The target is PmgR from Enterobacteriaceae, with the sequence: MWPFRRKYHYWLITFVTPTGGIRHVITRYRNKRLTLARILQAAIGEGLDTNCVVLPPSYLGKMTEAQANTEL

The starting binder is a nanobody, numbered sequentially along its chain: QWQLVESGGGLVQAGGSLRLSCTASGFFSSALATGWYRQTAGNEREWVAFIFIDGGLQYADSVKGRFTISRDNAKNTVYLQMNSLKPEDTAVYYCAAFAIIGARIIAYWGQGTPVTVSS

Modelled complex:
Amino acid sequence: MWPFRRKYHYWLITFVTPTGGIRHVITRYRNKRLTLARILQAAIGEGLDTNCVVLPPSYLGKMTEAQANTEL
Amino acid sequence: QWQLVESGGGLVQAGGSLRLSCTASGFFSSALATGWYRQTAGNEREWVAFIFIDGGLQYADSVKGRFTISRDNAKNTVYLQMNSLKPEDTAVYYCAAFAIIGARIIAYWGQGTPVTVSS
Repeated sequence: MWPFRRKYHYWLITFVTPTGGIRHVITRYRNKRLTLARILQAAIGEGLDTNCVVLPPSYLGKMTEAQANTEL
Repeated sequence: QWQLVESGGGLVQAGGSLRLSCTASGFFSSALATGWYRQTAGNEREWVAFIFIDGGLQYADSVKGRFTISRDNAKNTVYLQMNSLKPEDTAVYYCAAFAIIGARIIAYWGQGTPVTVSS
């Protein structure tokens, strides 16, 4: 008996730092919604909490962690 | 412009409790996230707990189960209930509120409230 593999919705969120650096963050959620709250959560977790610009996010698809590790 | 004022800090013995408050002068319930950071001498500040506009909560692993963040929108106030305090919780606690304006993340900070947990 094998367990169900869990699938998540993956997003690429891109931040431009005050010095012009570019930070890419891949994050995942149980539903497809990417809200401003989730964008802030990702930024805070990466230490990108102020004066960063958020570029339009890219949806990467629904997949298992194993698939994400192979394809992303 | 939001101006945030923290209160509730002080001296408490280990195992005790404190409740921190963060009240905004001009604070709007539309802040996307409001929460707490703390900073000890010689270290970078670290995030502690956040409450998001959608009601989502996030806690640092070091405080899960001991600290509770809550919001009273009628009073423009966010609370941090700190239970089972340890000496390691000694820090200056800062309130922060976040917005996204023109795709830019903007943070507003309080001046800090010191918390000392003694043995």

All structures and effects described here come from computational prediction, and none has been measured in a laboratory.

The first design introduces G56V into CDR2 of the binder and is expected to enhance affinity. Glycine makes no lasting contact with the target here, whereas valine packs against Q41 in a target helix. The gain plausibly comes from placing a small nonpolar group against the glutamine where there was no side chain before. This design becomes the current lead.

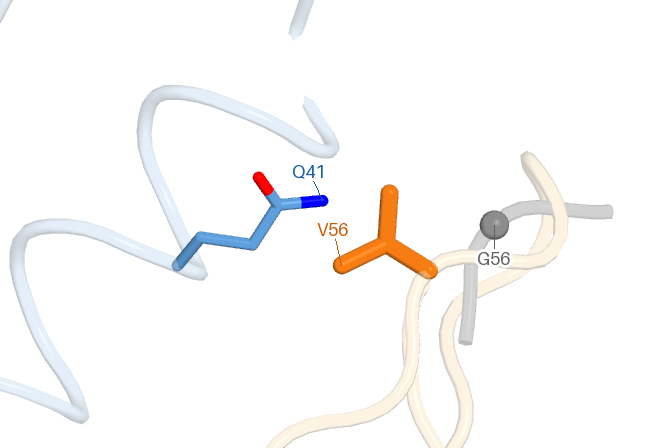
G56V beside target Q41, with the old side chain in gray, the new one in orange and the target residue in blue. Each close-up shows one of several predicted models, with close polar atoms joined by dashes; the description keeps to bonds found in a majority of the models.

Adding A31I in CDR1 is predicted to stabilize the complex. Neither alanine nor isoleucine is in steady contact with the target, although the binder's framework residue Y37 now packs against target D49. The larger, β-branched side chain may influence how the loop sits, but no direct contact explains the result. The mutation joins G56V in the current lead.

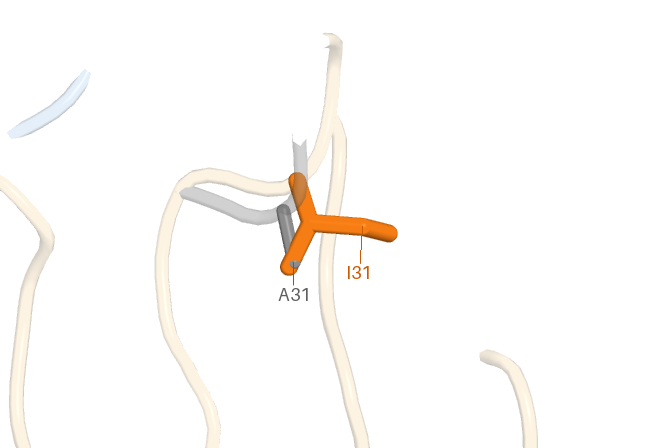
A31I in CDR1, with no target residue close enough to be drawn.

Lengthening the CDR2 side chain with V56L is expected to reduce affinity. Leucine still rests against target Q41, but the hydrogen bond that binder D54 makes to Q41 in the current lead disappears, as does the packing of binder Y37 on target D49. Since valine outperforms both glycine and leucine, the position seems to suit a side chain that reaches Q41 without disturbing its other partners. Valine is retained.

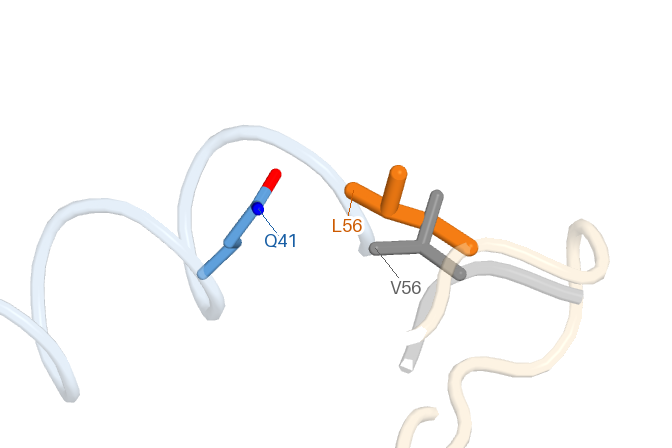
V56L beside target Q41.

With Q58L, also in CDR2, predicted affinity is essentially unchanged. Leucine packs against target Q41 as glutamine does, suggesting that the amide at this binder position is dispensable. The contact between binder Y37 and target D49 is lost without evident cost. The current lead keeps Q58.

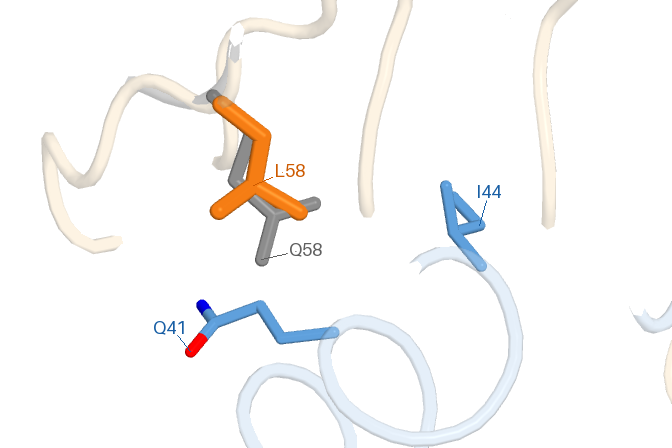
Q58L with target Q41 and I44.

The CDR2 mutation F52M is predicted to destabilize the complex substantially. Phenylalanine lies across L40, Q41 and I44 of the target helix, and methionine keeps L40 and Q41 but gives up I44. Binder D54 and V56 also lose their contacts with target Q41, and binder Y37 leaves target D49, while binder I100 gains target L40. A flexible chain probably cannot replace the broad, rigid ring, which appears both to cover the helix and to position the neighboring loop residues. The mutation is not kept.

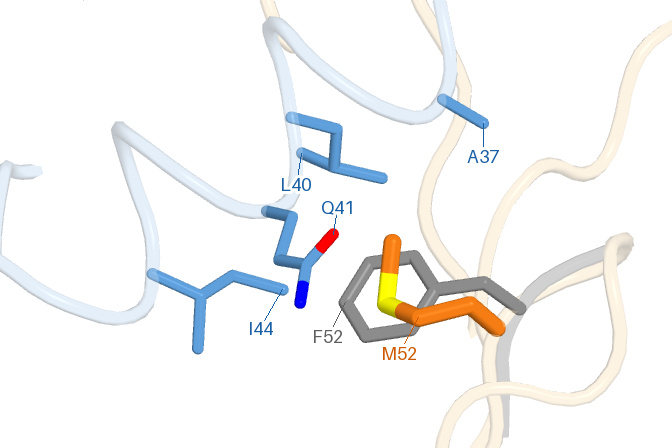
F52M with target A37, L40, Q41 and I44.

At the adjacent CDR2 position, I53M is expected to reduce affinity. Both isoleucine and methionine only graze target A37, and nothing changes elsewhere, so the contacts do not account for the loss. One possibility is that the β-branched isoleucine helps to hold the shape of the loop. I53 stays in the current lead.

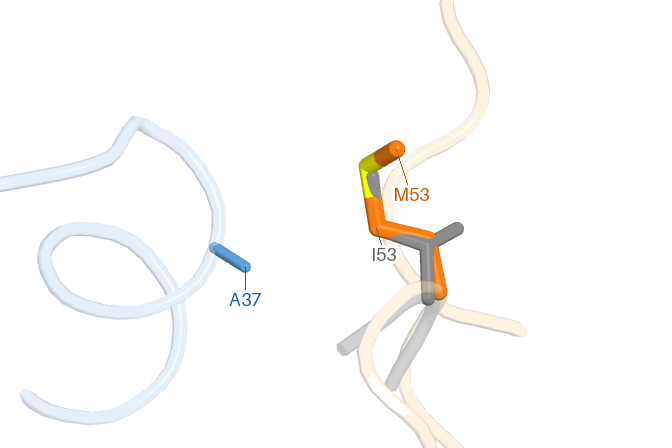
I53M beside target A37.

In CDR3, I105H is expected to reduce affinity sharply. Isoleucine packs against target F15, L40, D49 and V54, while its backbone forms hydrogen bonds with the backbone of target N51 and C52. It thus ties pairing along a target strand to a largely hydrophobic patch between the strands and the helix. The histidine design cannot be placed on the target with confidence, so its contacts are unknown. A polar, planar imidazole is likely a poor match for this patch, and isoleucine is retained.

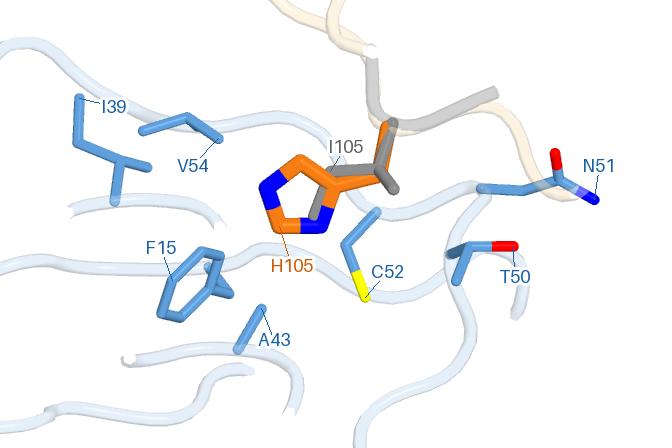
I105H with target F15, I39, A43, T50, N51, C52 and V54.

The next design returns to CDR2 with F52I, which is predicted to destabilize the complex severely. Isoleucine touches target A37 in place of L40, Q41 and I44. Binder A33 and I100 pick up contacts with target L40, but binder D54 and V56 again let go of target Q41, and binder Y37 of target D49. Hydrophobicity alone appears insufficient without the reach and flat face of the ring. The current lead is unchanged.

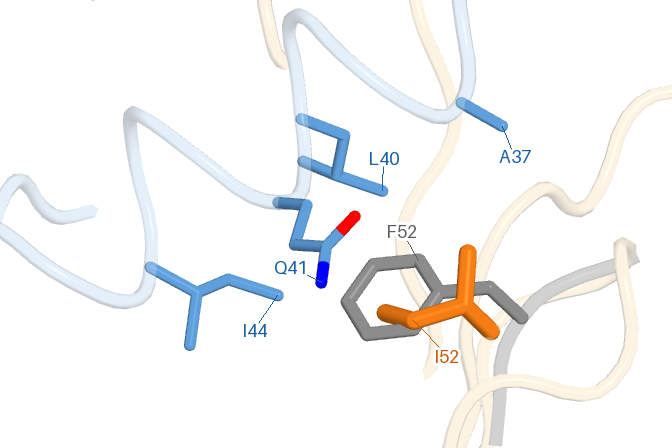
F52I with target A37, L40, Q41 and I44.

R104L in CDR3 is predicted to leave the stability of the complex about the same. Arginine packs against target N51 and donates a hydrogen bond to its backbone, whereas leucine preserves only the packing. Elsewhere, the backbone of binder A107 gains a hydrogen bond to target T50, and binder Y37 and F98 lose contact with target D49. These changes may offset one another, and the positive charge does not seem essential. With no advantage, the mutation is not carried forward.

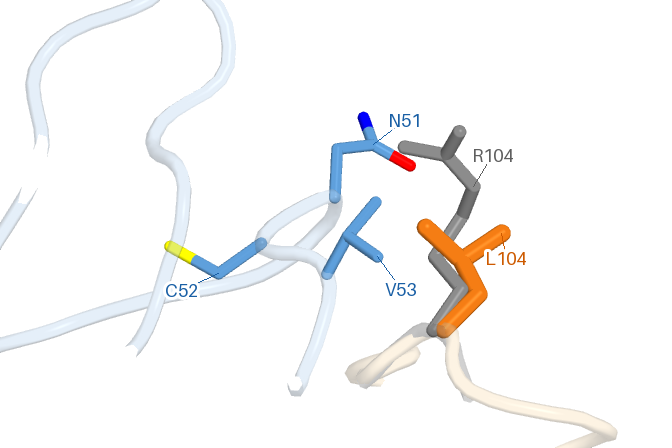
R104L with target N51, C52 and V53.

The binder mutation D54V, in CDR2, is expected to reduce affinity greatly. Aspartate forms a hydrogen bond with target Q41, which the nonpolar side chain of valine cannot supply. No reliable arrangement of the complex emerges for this design, so any explanation rests on the original contact. Loss of that bond is a plausible cause, although valine may also distort the loop. Aspartate is retained.

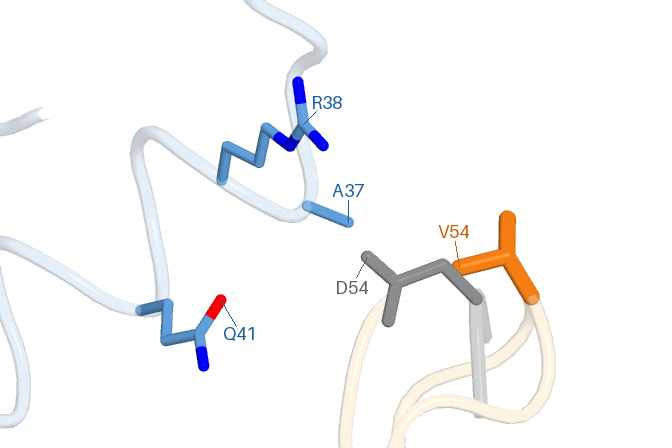
Binder D54V with target A37, R38 and Q41.

Exchanging one isomer for another in CDR2, I53L is predicted to destabilize the complex markedly. The glancing contact of isoleucine with target A37 is gone, and binder Y37 no longer packs against target D49. These differences hardly explain so large an effect, particularly as the Y37 contact also disappears in neutral designs. Because neither leucine nor methionine branches at the β-carbon, both results are compatible with a role for isoleucine in shaping CDR2. The design is set aside.

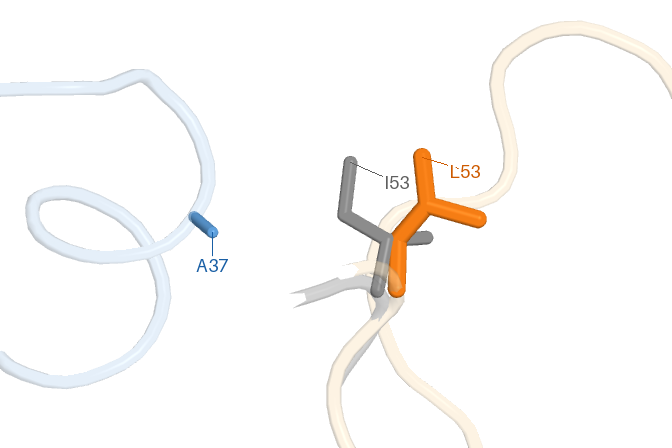
I53L beside target A37.

A107L enlarges a CDR3 side chain and is expected to reduce affinity. Like alanine, leucine merely brushes target T50, so the added bulk brings no new packing. Meanwhile binder F50 loses contact with target I44, binder Q58 with target Q41, and binder Y37 with target D49. The larger residue may shift the seating of the nanobody on the helix. Alanine remains in the current lead.

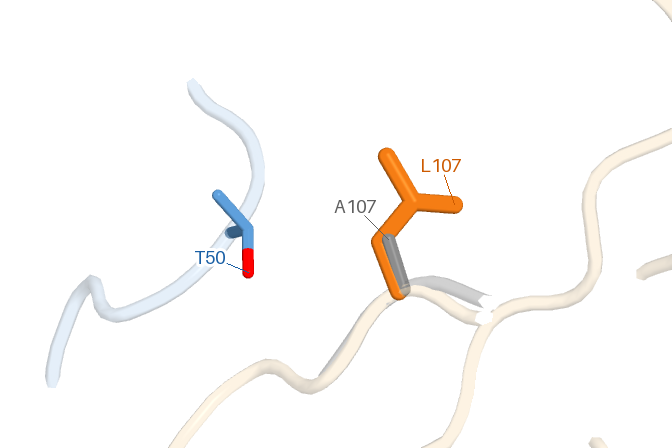
A107L beside target T50.

A design carrying I100L in CDR3 is predicted to destabilize the complex strongly. Both isomers pack against L36 and I39 of the target helix, so their immediate partners offer no explanation. Binder Q58 gains a hydrogen bond to the backbone of target Q41 and binder A107 packs against target T50, while binder Y37 and F98 part from target D49. Those same losses are tolerated with R104L, which suggests that the precise shape of isoleucine matters more here. I100 is kept.

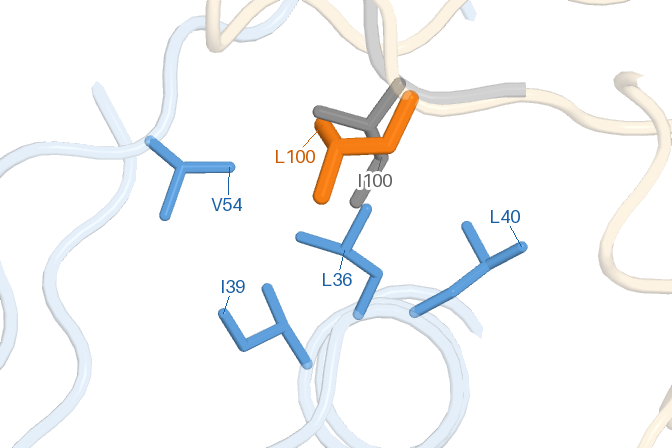
I100L with target L36, I39, L40 and V54.

Back in CDR2, F52V is expected to reduce affinity considerably. Valine rests against target A37 and loses the contacts that phenylalanine makes with L40, Q41 and I44. Binder F98 and A107 now touch target T50 and binder I100 reaches target L40, but binder Y37 and F98 leave target D49, and the hydrogen bond between binder D54 and target Q41 is lost. Methionine, isoleucine and valine all forfeit both that bond and the contact with I44, supporting the inference that the ring spans the helix and helps to position the loop. The current lead keeps F52.

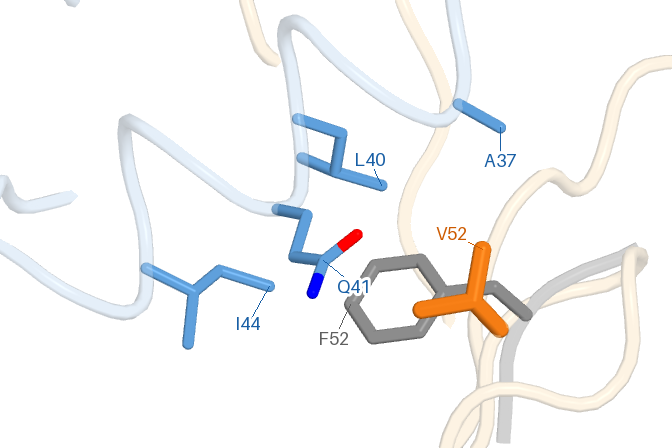
F52V with target A37, L40, Q41 and I44.

In CDR3, F98L is expected to enhance affinity. Phenylalanine contacts target L40, I44 and D49, and leucine retains the hydrophobic partners while releasing the aspartate. Binder Q58 gains a hydrogen bond to the backbone of target Q41 and binder A107 settles against target T50, whereas binder Y37 loses target D49 and binder I105 loses target V54. The smaller aliphatic side chain may fit the helix without crowding the charged D49. The new contacts are unlikely to be the whole explanation, since they also appear with I100L. This design becomes the current lead.

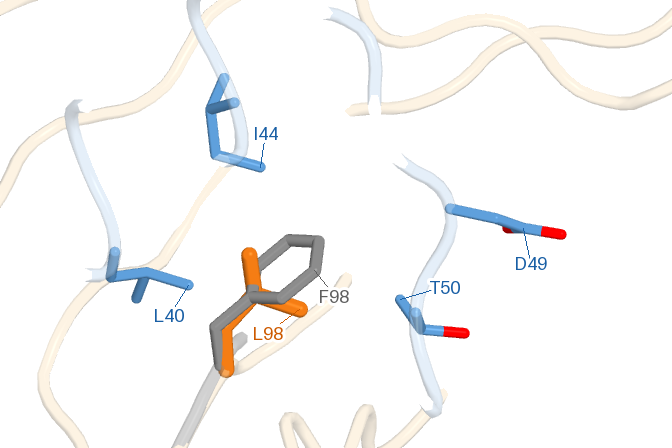
F98L with target L40, I44, D49 and T50.

Repeated in the presence of L98, the CDR2 mutation Q58L is expected neither to enhance nor to reduce affinity appreciably. Leucine gives up the hydrogen bond to the backbone of target Q41, keeps the packing against that residue and also reaches target I44. A polar interaction seems to be traded for a nonpolar one of similar value. Glutamine is retained.

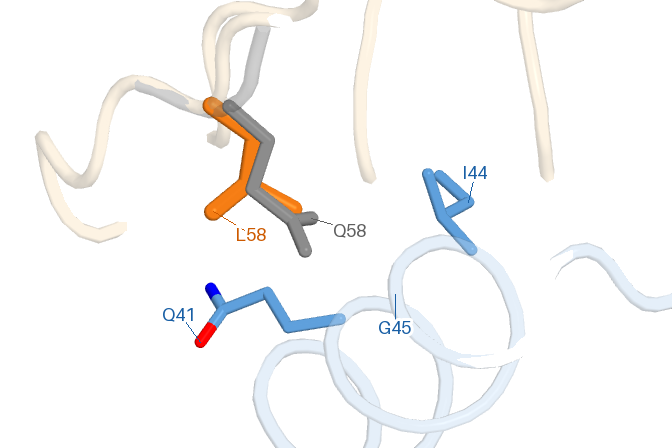
Q58L with target Q41, I44 and G45.

The best design overall combines A31I, G56V and F98L, and is predicted to form a far more stable complex than the starting nanobody, with a confidently modelled interface. Its sequence is: QWQLVESGGGLVQAGGSLRLSCTASGFFSSILATGWYRQTAGNEREWVAFIFIDGVLQYADSVKGRFTISRDNAKNTVYLQMNSLKPEDTAVYYCAALAIIGARIIAYWGQGTPVTVSS

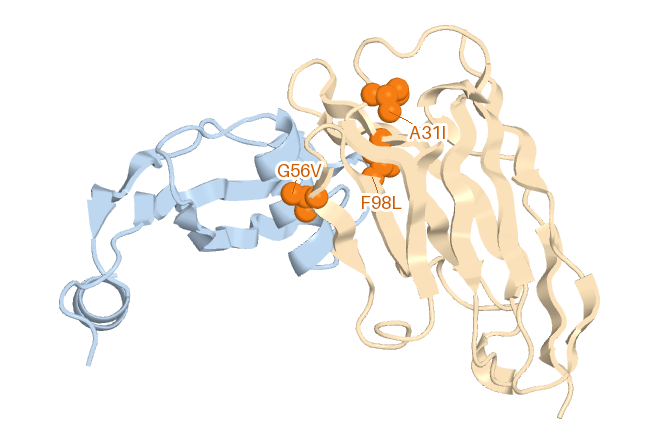
The whole final complex, with the target in pale blue, the binder in pale orange and the side chains that differ from the start as orange spheres.

Taken together, the predictions favor a binder that covers the PmgR helix from L36 to I44 while pairing its CDR3 backbone with the target strand at N51, C52 and V54. Hydrophobic side chains of particular shapes carry this interface. The binder does best with an aromatic ring at position 52 across target L40, Q41 and I44, leucine at 98 against L40 and I44, isoleucine at 100 against L36 and I39, and isoleucine at 105 against F15 and L40. Binder L32, W47 and F50 add to the cover of the helix, although alternatives there are untested. Around target Q41, the preferred binder residues are a hydrogen-bonding aspartate at 54 and a compact valine at 56. Isoleucine is also favored at binder positions 31 and 53 despite little or no direct contact, while positions 58 and 104 accept leucine without predicted benefit.

The changes to avoid in the binder, according to the predictions, are removing the ring at 52, placing a polar residue such as histidine at 105, giving up the hydrogen bond at 54, and adding the bulk of leucine at 56 or 107. Nor should leucine be assumed to stand in for isoleucine, since at positions 53 and 100 that exchange is expected to reduce affinity greatly.